The binder covers a patch of ribosomal protein L7Ae from Proteinivoraceae made up of helices, strands and connecting loops, where hydrophobic side chains lie among charged ones. The structures and binding effects described here are model predictions, and experiments could show something different.

Target sequence: MSVSNNNYIASLLGLAQRAGKLSSGTVAVLKAIDKNRAKLVIIANDISDNSIQKIINKCKNKRIPMIKFVEKETLGHYIGKGLRAVISINDQNFATTILKKWEGEIL

Starting nanobody: QVQLVESGGGLVQAGGSLRLSCAASRRGEYPLVNAWFRQAPGKEREFVAKILMTVDLTTYGDSVKGRFTISRDNAEYLVYLQMDSLKPEDTAVYYCAALDGIWYTNSEKEFDYWGQGTQVTVSS

Here is the predicted structure of the unmutated complex.
């Protein structure tokens, strides 16, 4: 169920933000990738192609997995921010837990 | 150019086990995701299992969860599918697939490379 999975992932994003394990916004995410902090990159469904291409190229070079998740407004809301087209999860445990839930494992 | 070669298929009785292997034709860096798919006669190709190679995160299709295990051997650049408690409905051609891209997915259309398949037949 996508709604219950969305709620669980939203909780993990909030926790990651409060733990200092999340970067949000294009500039911060690119920096996190460059510094080898990013373990998972999350892209809003309504991101423009121009905004995403540089992130895609860097993630490919660094072998960082990407997922698309919710709209910009919702993504920002989950982490207590305004619109956010892109975030990175900078902790492997948070990233792995999110990826497990993303592919339909229901708790 | 990466070529994937499956092996280990065959005929087995229900309740039995088989181990499938997937090898690259050329040794190199592991892809981001390795996966197994299967296709039974008259059915669409079905996701079986995948492994995210950077951290060994495994994911399984509902029909095989608890019976199948995907794993890898870093030293030999091999990916395995251990199939236990086999049922006649597991009869299919099993395909190894690799994703060199970055999108974490179960969708077959996102996988870049495919093997030719190996037949698994489970008799009752």
């Amino acid at each position: 169920m996508s709604v219950s999975n969305n709620n669980y992932i939203a909780s993990l994003l909030g926790l990651a933000q409060r733990a200092g394990k999340l970067s949000s916004g294009t500039v911060a995410v690119l920096k996190a990738i460059d510094k080898n902090r990013a373990k998972l990159v999350i892209i809003a469904n309504d991101i423009s192609d121009n905004s995403i291409q540089k992130i895609i190229n860097k993630c490919k070079n660094k072998r960082i997995p990407m997922i698309k998740f919710v709209e910009k407004e919702t993504l920002g809301h989950y982490i207590g921010k305004g619109l956010r087209a892109v975030i990175s999860i900078n902790d492997q445990n948070f990233a792995t837990t999110i990826l497990k839930k993303w592919e339909g494992e229901i708790l | 150019q990466v070529q994937l070669v499956e092996s280990g298929g065959g005929l087995v009785q229900a309740g039995g086990s088989l181990r499938l292997s997937c090898a690259a034709s050329r040794r190199g860096e592991y892809p981001l995701v390795n996966a197994w798919f299967r296709q039974a006669p008259g059915k669409e190709r079905e996701f079986v299992a995948k492994i995210l190679m950077t951290v060994d995160l495994t994911t399984y299709g509902d029909s095989v969860k608890g019976r199948f295990t995907i794993s890898r051997d870093n030293a030999e650049y091999l990916v395995y599918l251990q199939m236990d408690s086999l049922k006649p409905e597991d009869t299919a051609v099993y395909y190894c697939a690799a994703l060199d891209g970055i999108w974490y997915t179960n969708s077959e259309k996102e996988f870049d490379y495919w093997g030719q398949g190996t037949q698994v037949t489970v008799s009752s």

Numbering runs sequentially along each chain, without an antibody scheme. Each step makes substitutions in the template, the best nanobody so far.

## Step 1: positions 102 and 106

What follows from changing isoleucine 102 to methionine and asparagine 106 to valine, both in CDR3?

Predicted affinity is about the same, so the template stays. Like isoleucine, Met102 lies against target Ile56, Cys59, Lys60 and Met66 and forms a backbone hydrogen bond with Met66. Val106 reaches target Leu107, and binder Thr59 and Tyr104 gain hydrogen bonds to target Glu103, without evident benefit.

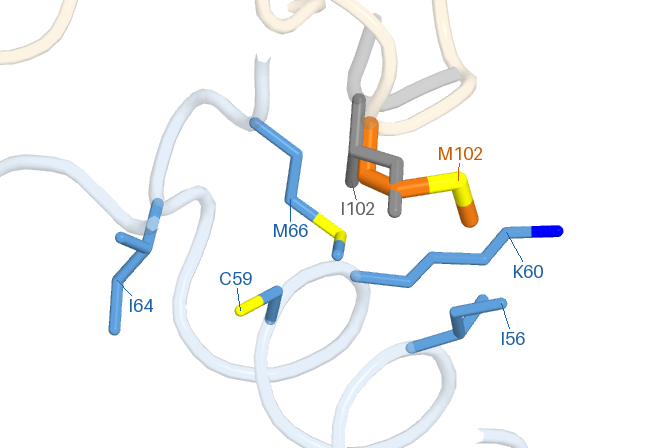
Isoleucine 102 (gray) to methionine (orange), with target residues in blue, including Ile56, Cys59 and Met66. The close-ups each come from a single predicted structure, whose polar contacts are dashed; a bond that most other predictions lack is treated as absent in the text.

## Step 2: positions 52, 55 and 102

How do leucine 52 to threonine, valine 55 to tyrosine and isoleucine 102 to leucine fare together?

The variant is a far poorer predicted binder, with no reliable placement on the target. In the template, CDR2 residues Leu52 and Val55 only graze the target, while Ile102 is well embedded. Any of the substitutions could be responsible.

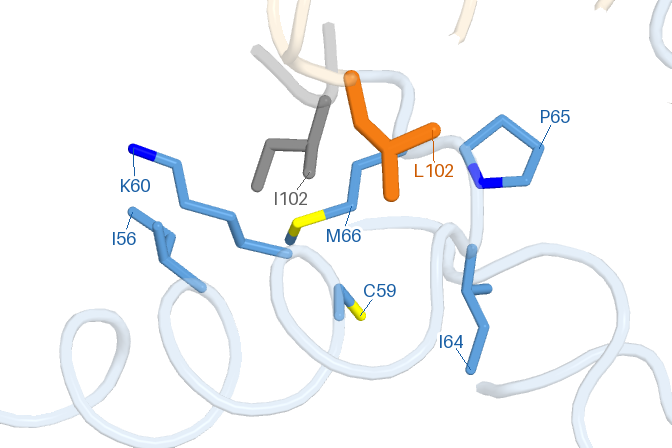
Isoleucine 102 to leucine, overlaid on the template's pose near target Ile56, Cys59 and Met66.

## Step 3: position 100

Does changing aspartate 100 to glutamate in CDR3 matter?

It is predicted to be harmless but no help, and is not kept. Aspartate has no lasting target contact here, and the longer glutamate merely brushes target Lys60.

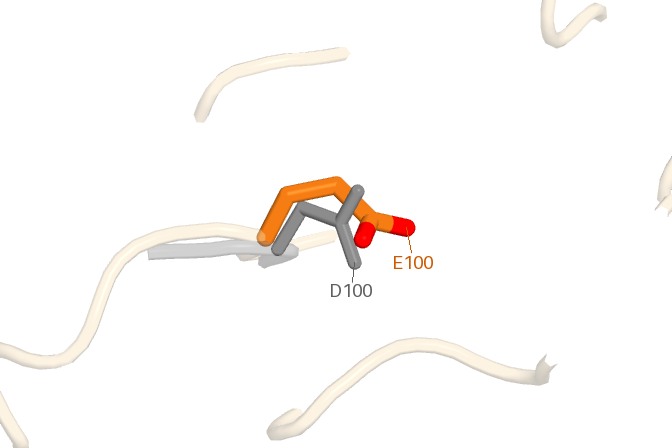
Aspartate 100 to glutamate, with no target residue near enough to draw.

## Step 4: positions 32 and 102

What about leucine 32 to proline in CDR1, with isoleucine 102 to proline?

The pair outperforms in silico and becomes the template. Both prolines retain their predecessors' contacts, Pro32 with target Arg63 and Pro102 with the patch around target Met66. Binder Trp103 adds target Ile56, while binder Pro31 loses its backbone hydrogen bond to Arg63. Proline may stiffen the loops in a suitable shape, though neither substitution is tested alone.

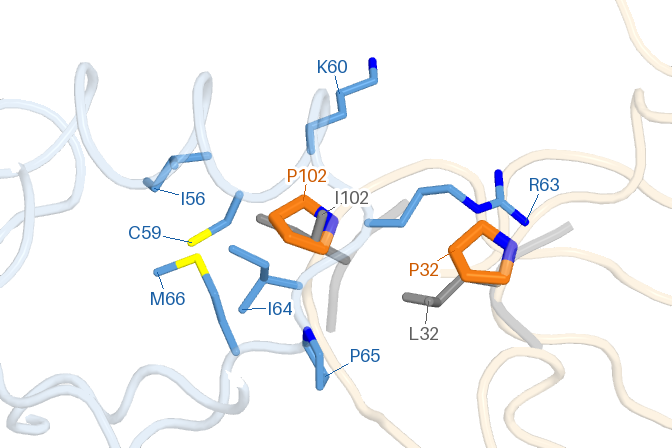
Isoleucine 102 to proline and leucine 32 to proline, with target Ile56, Arg63 and Met66.

## Step 5: position 30

What happens on changing tyrosine 30 to isoleucine in CDR1?

Predicted affinity is lower, and the binding pose becomes uncertain. Tyr30 hydrogen-bonds to target Arg63 through its backbone, so isoleucine, which branches close to the backbone, may disturb that geometry.

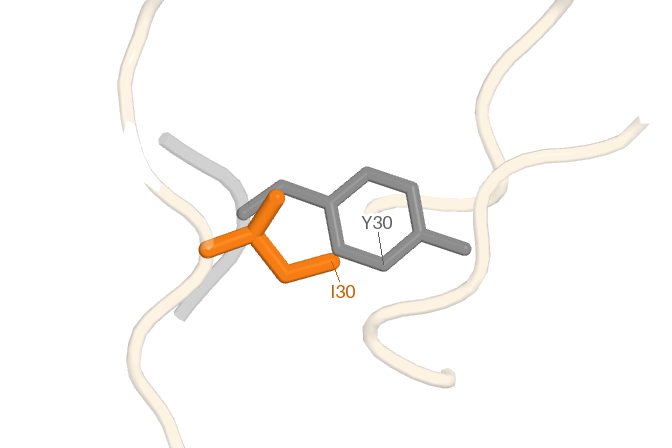
Tyrosine 30 to isoleucine, with no target residue within drawing range.

## Step 6: position 54

How does the calculation treat threonine 54 to tyrosine in CDR2?

It strongly disfavors the substitution and finds no dependable pose. Thr54 lightly touches target Arg63, and there may be too little room for an aromatic ring.

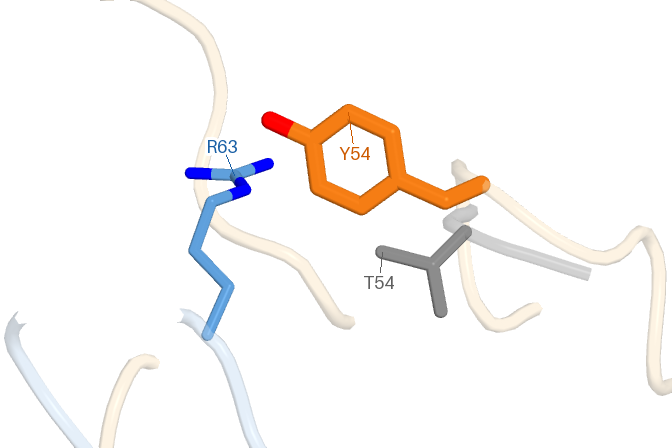
Threonine 54 to tyrosine, superimposed on the template's pose beside target Arg63.

## Step 7: position 31

What is the effect of proline 31 to phenylalanine in CDR1?

Predicted affinity is higher, and Phe31 is carried forward. Proline grazes target Arg63, whereas phenylalanine has no persistent contact, so the benefit is probably indirect. Binder Tyr30 replaces Pro32 in resting against Arg63, and binder Asp100 gains a salt bridge with target Lys60.

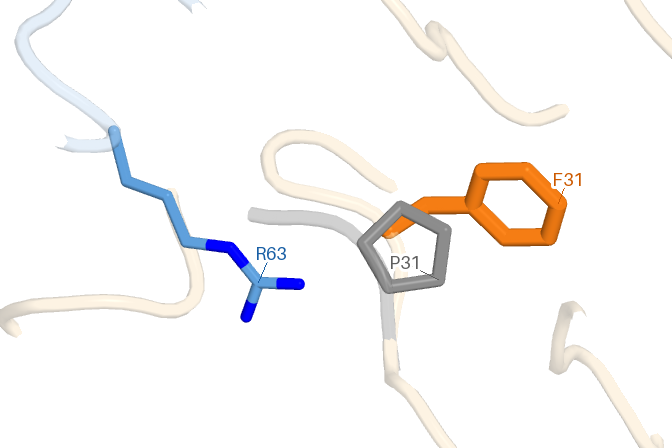
Proline 31 to phenylalanine, with target Arg63.

## Step 8: position 101

How does glycine 101 to alanine in CDR3 turn out?

It is predicted to be very harmful. Glycine's faint contact with target Lys60 disappears, and binder Pro102 loses target Ile56. The loop may need a backbone conformation that glycine adopts more easily.

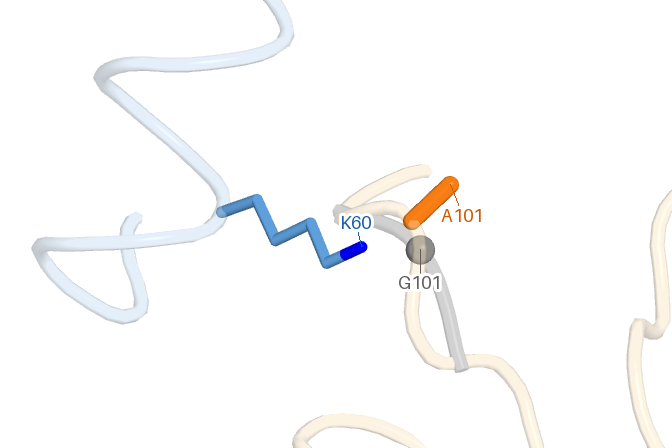
Glycine 101 to alanine, with target Lys60.

## Step 9: positions 102 and 107

What comes of proline 102 to tyrosine together with serine 107 to proline?

The variant underperforms badly in silico and cannot be placed with confidence. Tyrosine may be too large for the site between target Ile56, Cys59 and Met66. Alternatively, proline may distort CDR3, even though Ser107 has no stable target contact.

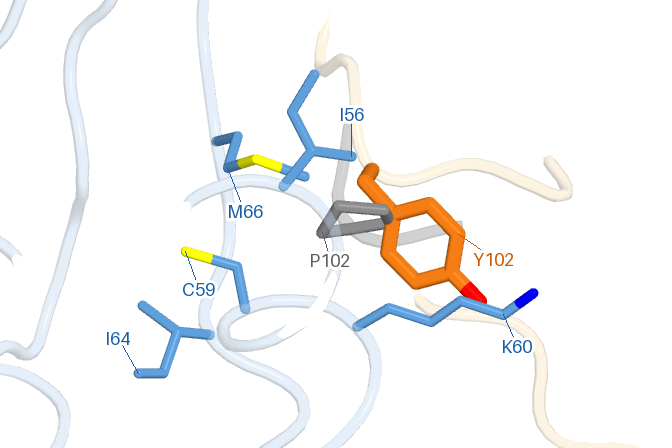
Proline 102 to tyrosine, with target Ile56, Cys59, Lys60 and Met66.

## Step 10: positions 30, 52 and 103

How do tyrosine 30 to glutamate, leucine 52 to isoleucine and tryptophan 103 to phenylalanine perform together?

Predicted affinity is much lower, with no trustworthy pose. In the template, Tyr30 engages target Arg63, Leu52 meets target Pro65, and Trp103 spans target Ile43, Ile56, Met66, Ile67 and Lys68. A smaller ring may underfill that broad surface, but its effect is not isolated.

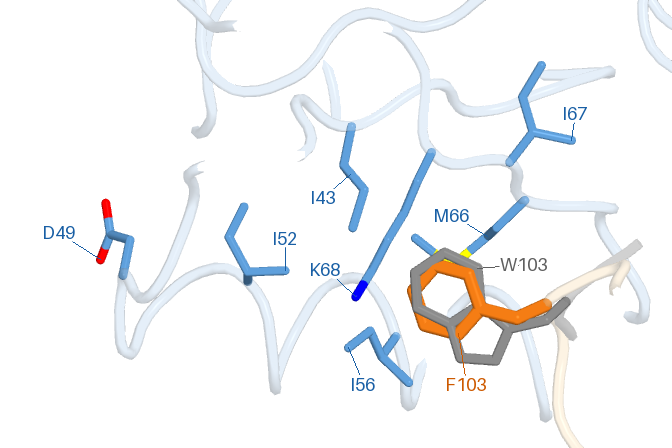
Tryptophan 103 to phenylalanine, with target Ile43, Ile56, Met66, Ile67 and Lys68.

## Step 11: position 110

Does glutamate 110 to tyrosine in CDR3 make a difference?

The calculation favors it, and Tyr110 joins the template. Neither side chain holds a steady target contact, and binder Tyr30 stops resting against target Arg63, so the contacts do not explain the gain.

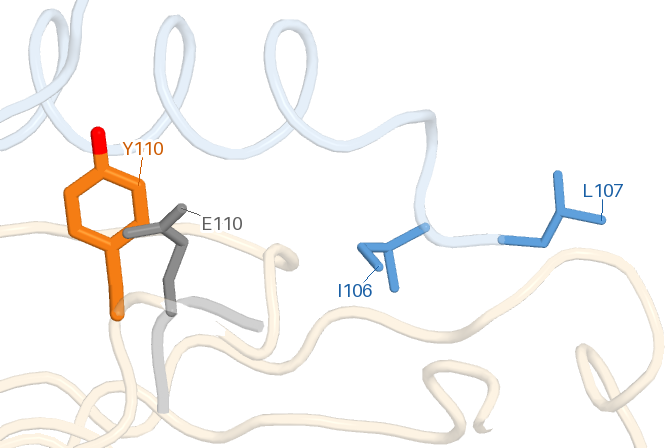
Glutamate 110 to tyrosine, with target Ile106 and Leu107.

## Step 12: positions 32, 52 and 55

What results from proline 32 to leucine, leucine 52 to isoleucine and valine 55 to leucine?

This is a better predicted binder and the new template. The restored Leu32 lies against target Arg63 and Pro65, while Ile52 gives up Pro65 and skims target Leu99. Where valine leans on target Gln92, Leu55 forms a backbone hydrogen bond to it and reaches target Thr96.

Binder Leu57 also gains Thr96, and binder Thr54 and Asp100 gain hydrogen bonds with Arg63. CDR2 seems better seated, though no single substitution can take the credit.

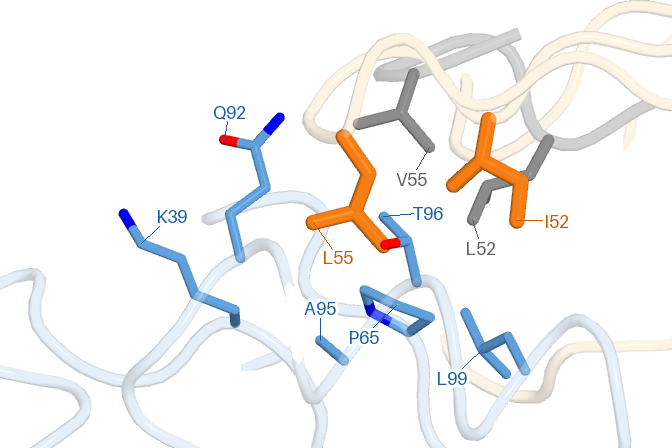
Valine 55 to leucine and leucine 52 to isoleucine, with target Pro65, Gln92, Thr96 and Leu99.

## Step 13: positions 57 and 105

What do leucine 57 to valine and threonine 105 to valine do?

Together they underperform in silico. The shorter Val57 keeps target Thr96 and Lys100 but loses Leu99, and Val105 loses threonine's slight contact with target Ile106. Binder Leu55 leaves Thr96, and binder Arg26 approaches the likewise positive target Lys60. Looser packing and repulsion may both contribute.

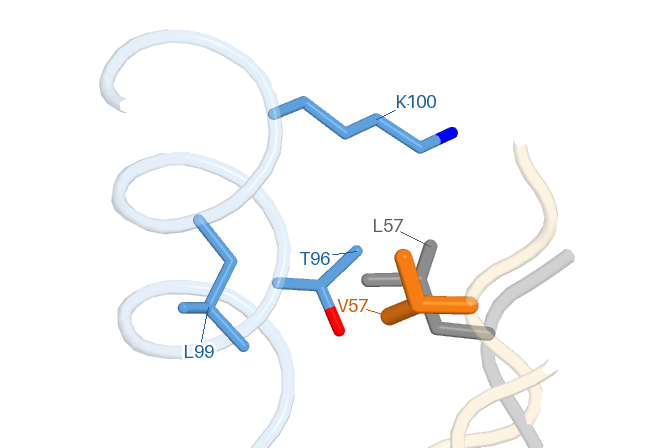
Leucine 57 to valine, with target Thr96, Leu99 and Lys100.

## Step 14: position 55

How does leucine 55 to serine fare?

Predicted affinity is far lower. Serine loses target Thr96 and the backbone hydrogen bond to target Gln92. Binder Ile52 gains target Pro65, but binder Thr54 and Asp100 lose their hydrogen bonds with target Arg63. Leucine's hydrophobic bulk probably helps position the neighboring residues.

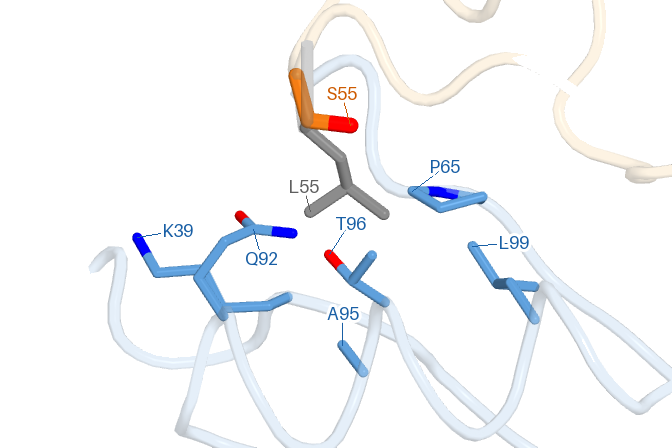
Leucine 55 to serine, with target Gln92, Ala95 and Thr96.

## Step 15: positions 30 and 107

What about tyrosine 30 to phenylalanine with serine 107 to alanine?

Predicted affinity is essentially unchanged, and the template stays. Phe30 keeps the backbone hydrogen bond to target Arg63, and Ala107, like serine, has no lasting target contact. Both hydroxyl groups appear dispensable.

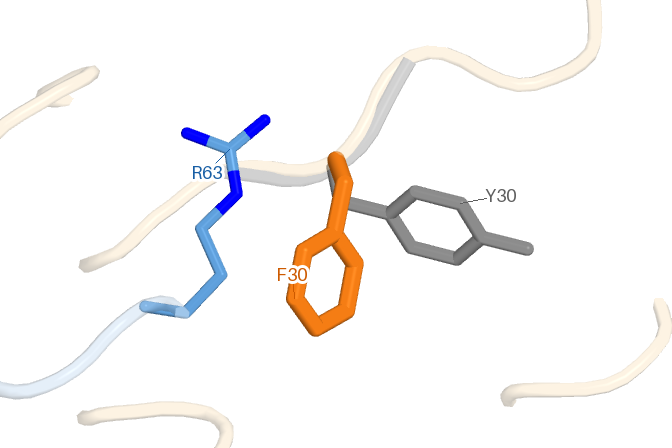
Tyrosine 30 to phenylalanine, with target Arg63.

## Step 16: positions 30 and 54

What is the outcome of tyrosine 30 to glutamate with threonine 54 to serine?

The pair is predicted to be helpful and is kept. Both residues preserve their hydrogen bonds with target Arg63, although serine no longer nestles against it. Binder Leu55 gains target Ala95, while binder Glu29 loses a salt bridge with Arg63. These shifts do not clearly explain the gain.

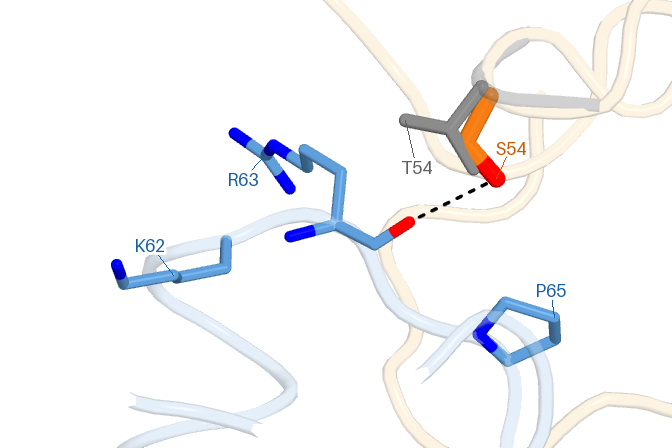
Threonine 54 to serine, with target Lys62, Arg63 and Pro65.

## What the predictions favor

The step 16 design is the best overall, a far better predicted binder than the start, with a confidently modelled interface.

Final nanobody: QVQLVESGGGLVQAGGSLRLSCAASRRGEEFLVNAWFRQAPGKEREFVAKIIMSLDLTTYGDSVKGRFTISRDNAEYLVYLQMDSLKPEDTAVYYCAALDGPWYTNSEKYFDYWGQGTQVTVSS

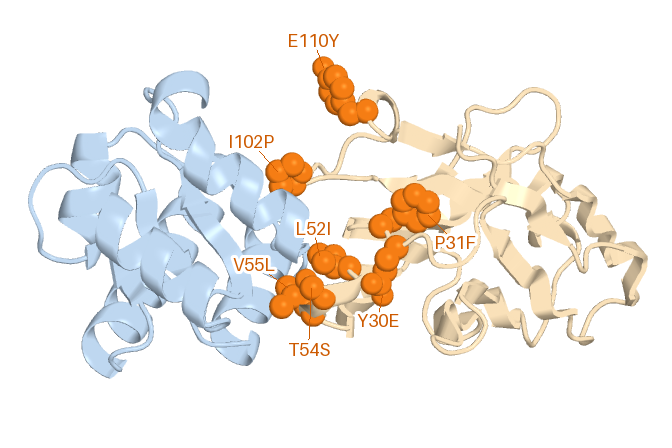
The final complex, with the target pale blue, the binder pale orange and side chains that differ from the start as orange spheres.

CDR3 forms the core, with the backbones of positions 102 and 104 hydrogen-bonding to target Met66. The predictions favor glycine at 101 and a nonpolar residue at 102, where proline, isoleucine and methionine all fit. Large aromatics follow: Trp103 covers the surface around target Ile43 and Ile67, and Tyr104 meets target Leu99 and Trp102.

In CDR2, they favor leucines at 55 and 57, along the target helix from Gln92 to Lys100, and a small hydroxyl-bearing residue at 54 bonding to the backbone of target Arg63. Binder Asp100 pairs with target Lys60 and Arg63, and binder Lys50 with target Glu103. Position 30 binds through its backbone and accepts tyrosine, phenylalanine or glutamate. Aromatics at 31 and 110 are favored despite lacking steady contact.

The substitutions to avoid, on these predictions, are isoleucine at 30, tyrosine at 54, serine at 55 and alanine at 101. Valine at 57, tyrosine at 102 and phenylalanine at 103 are suspect, but are disfavored only in combination with other substitutions.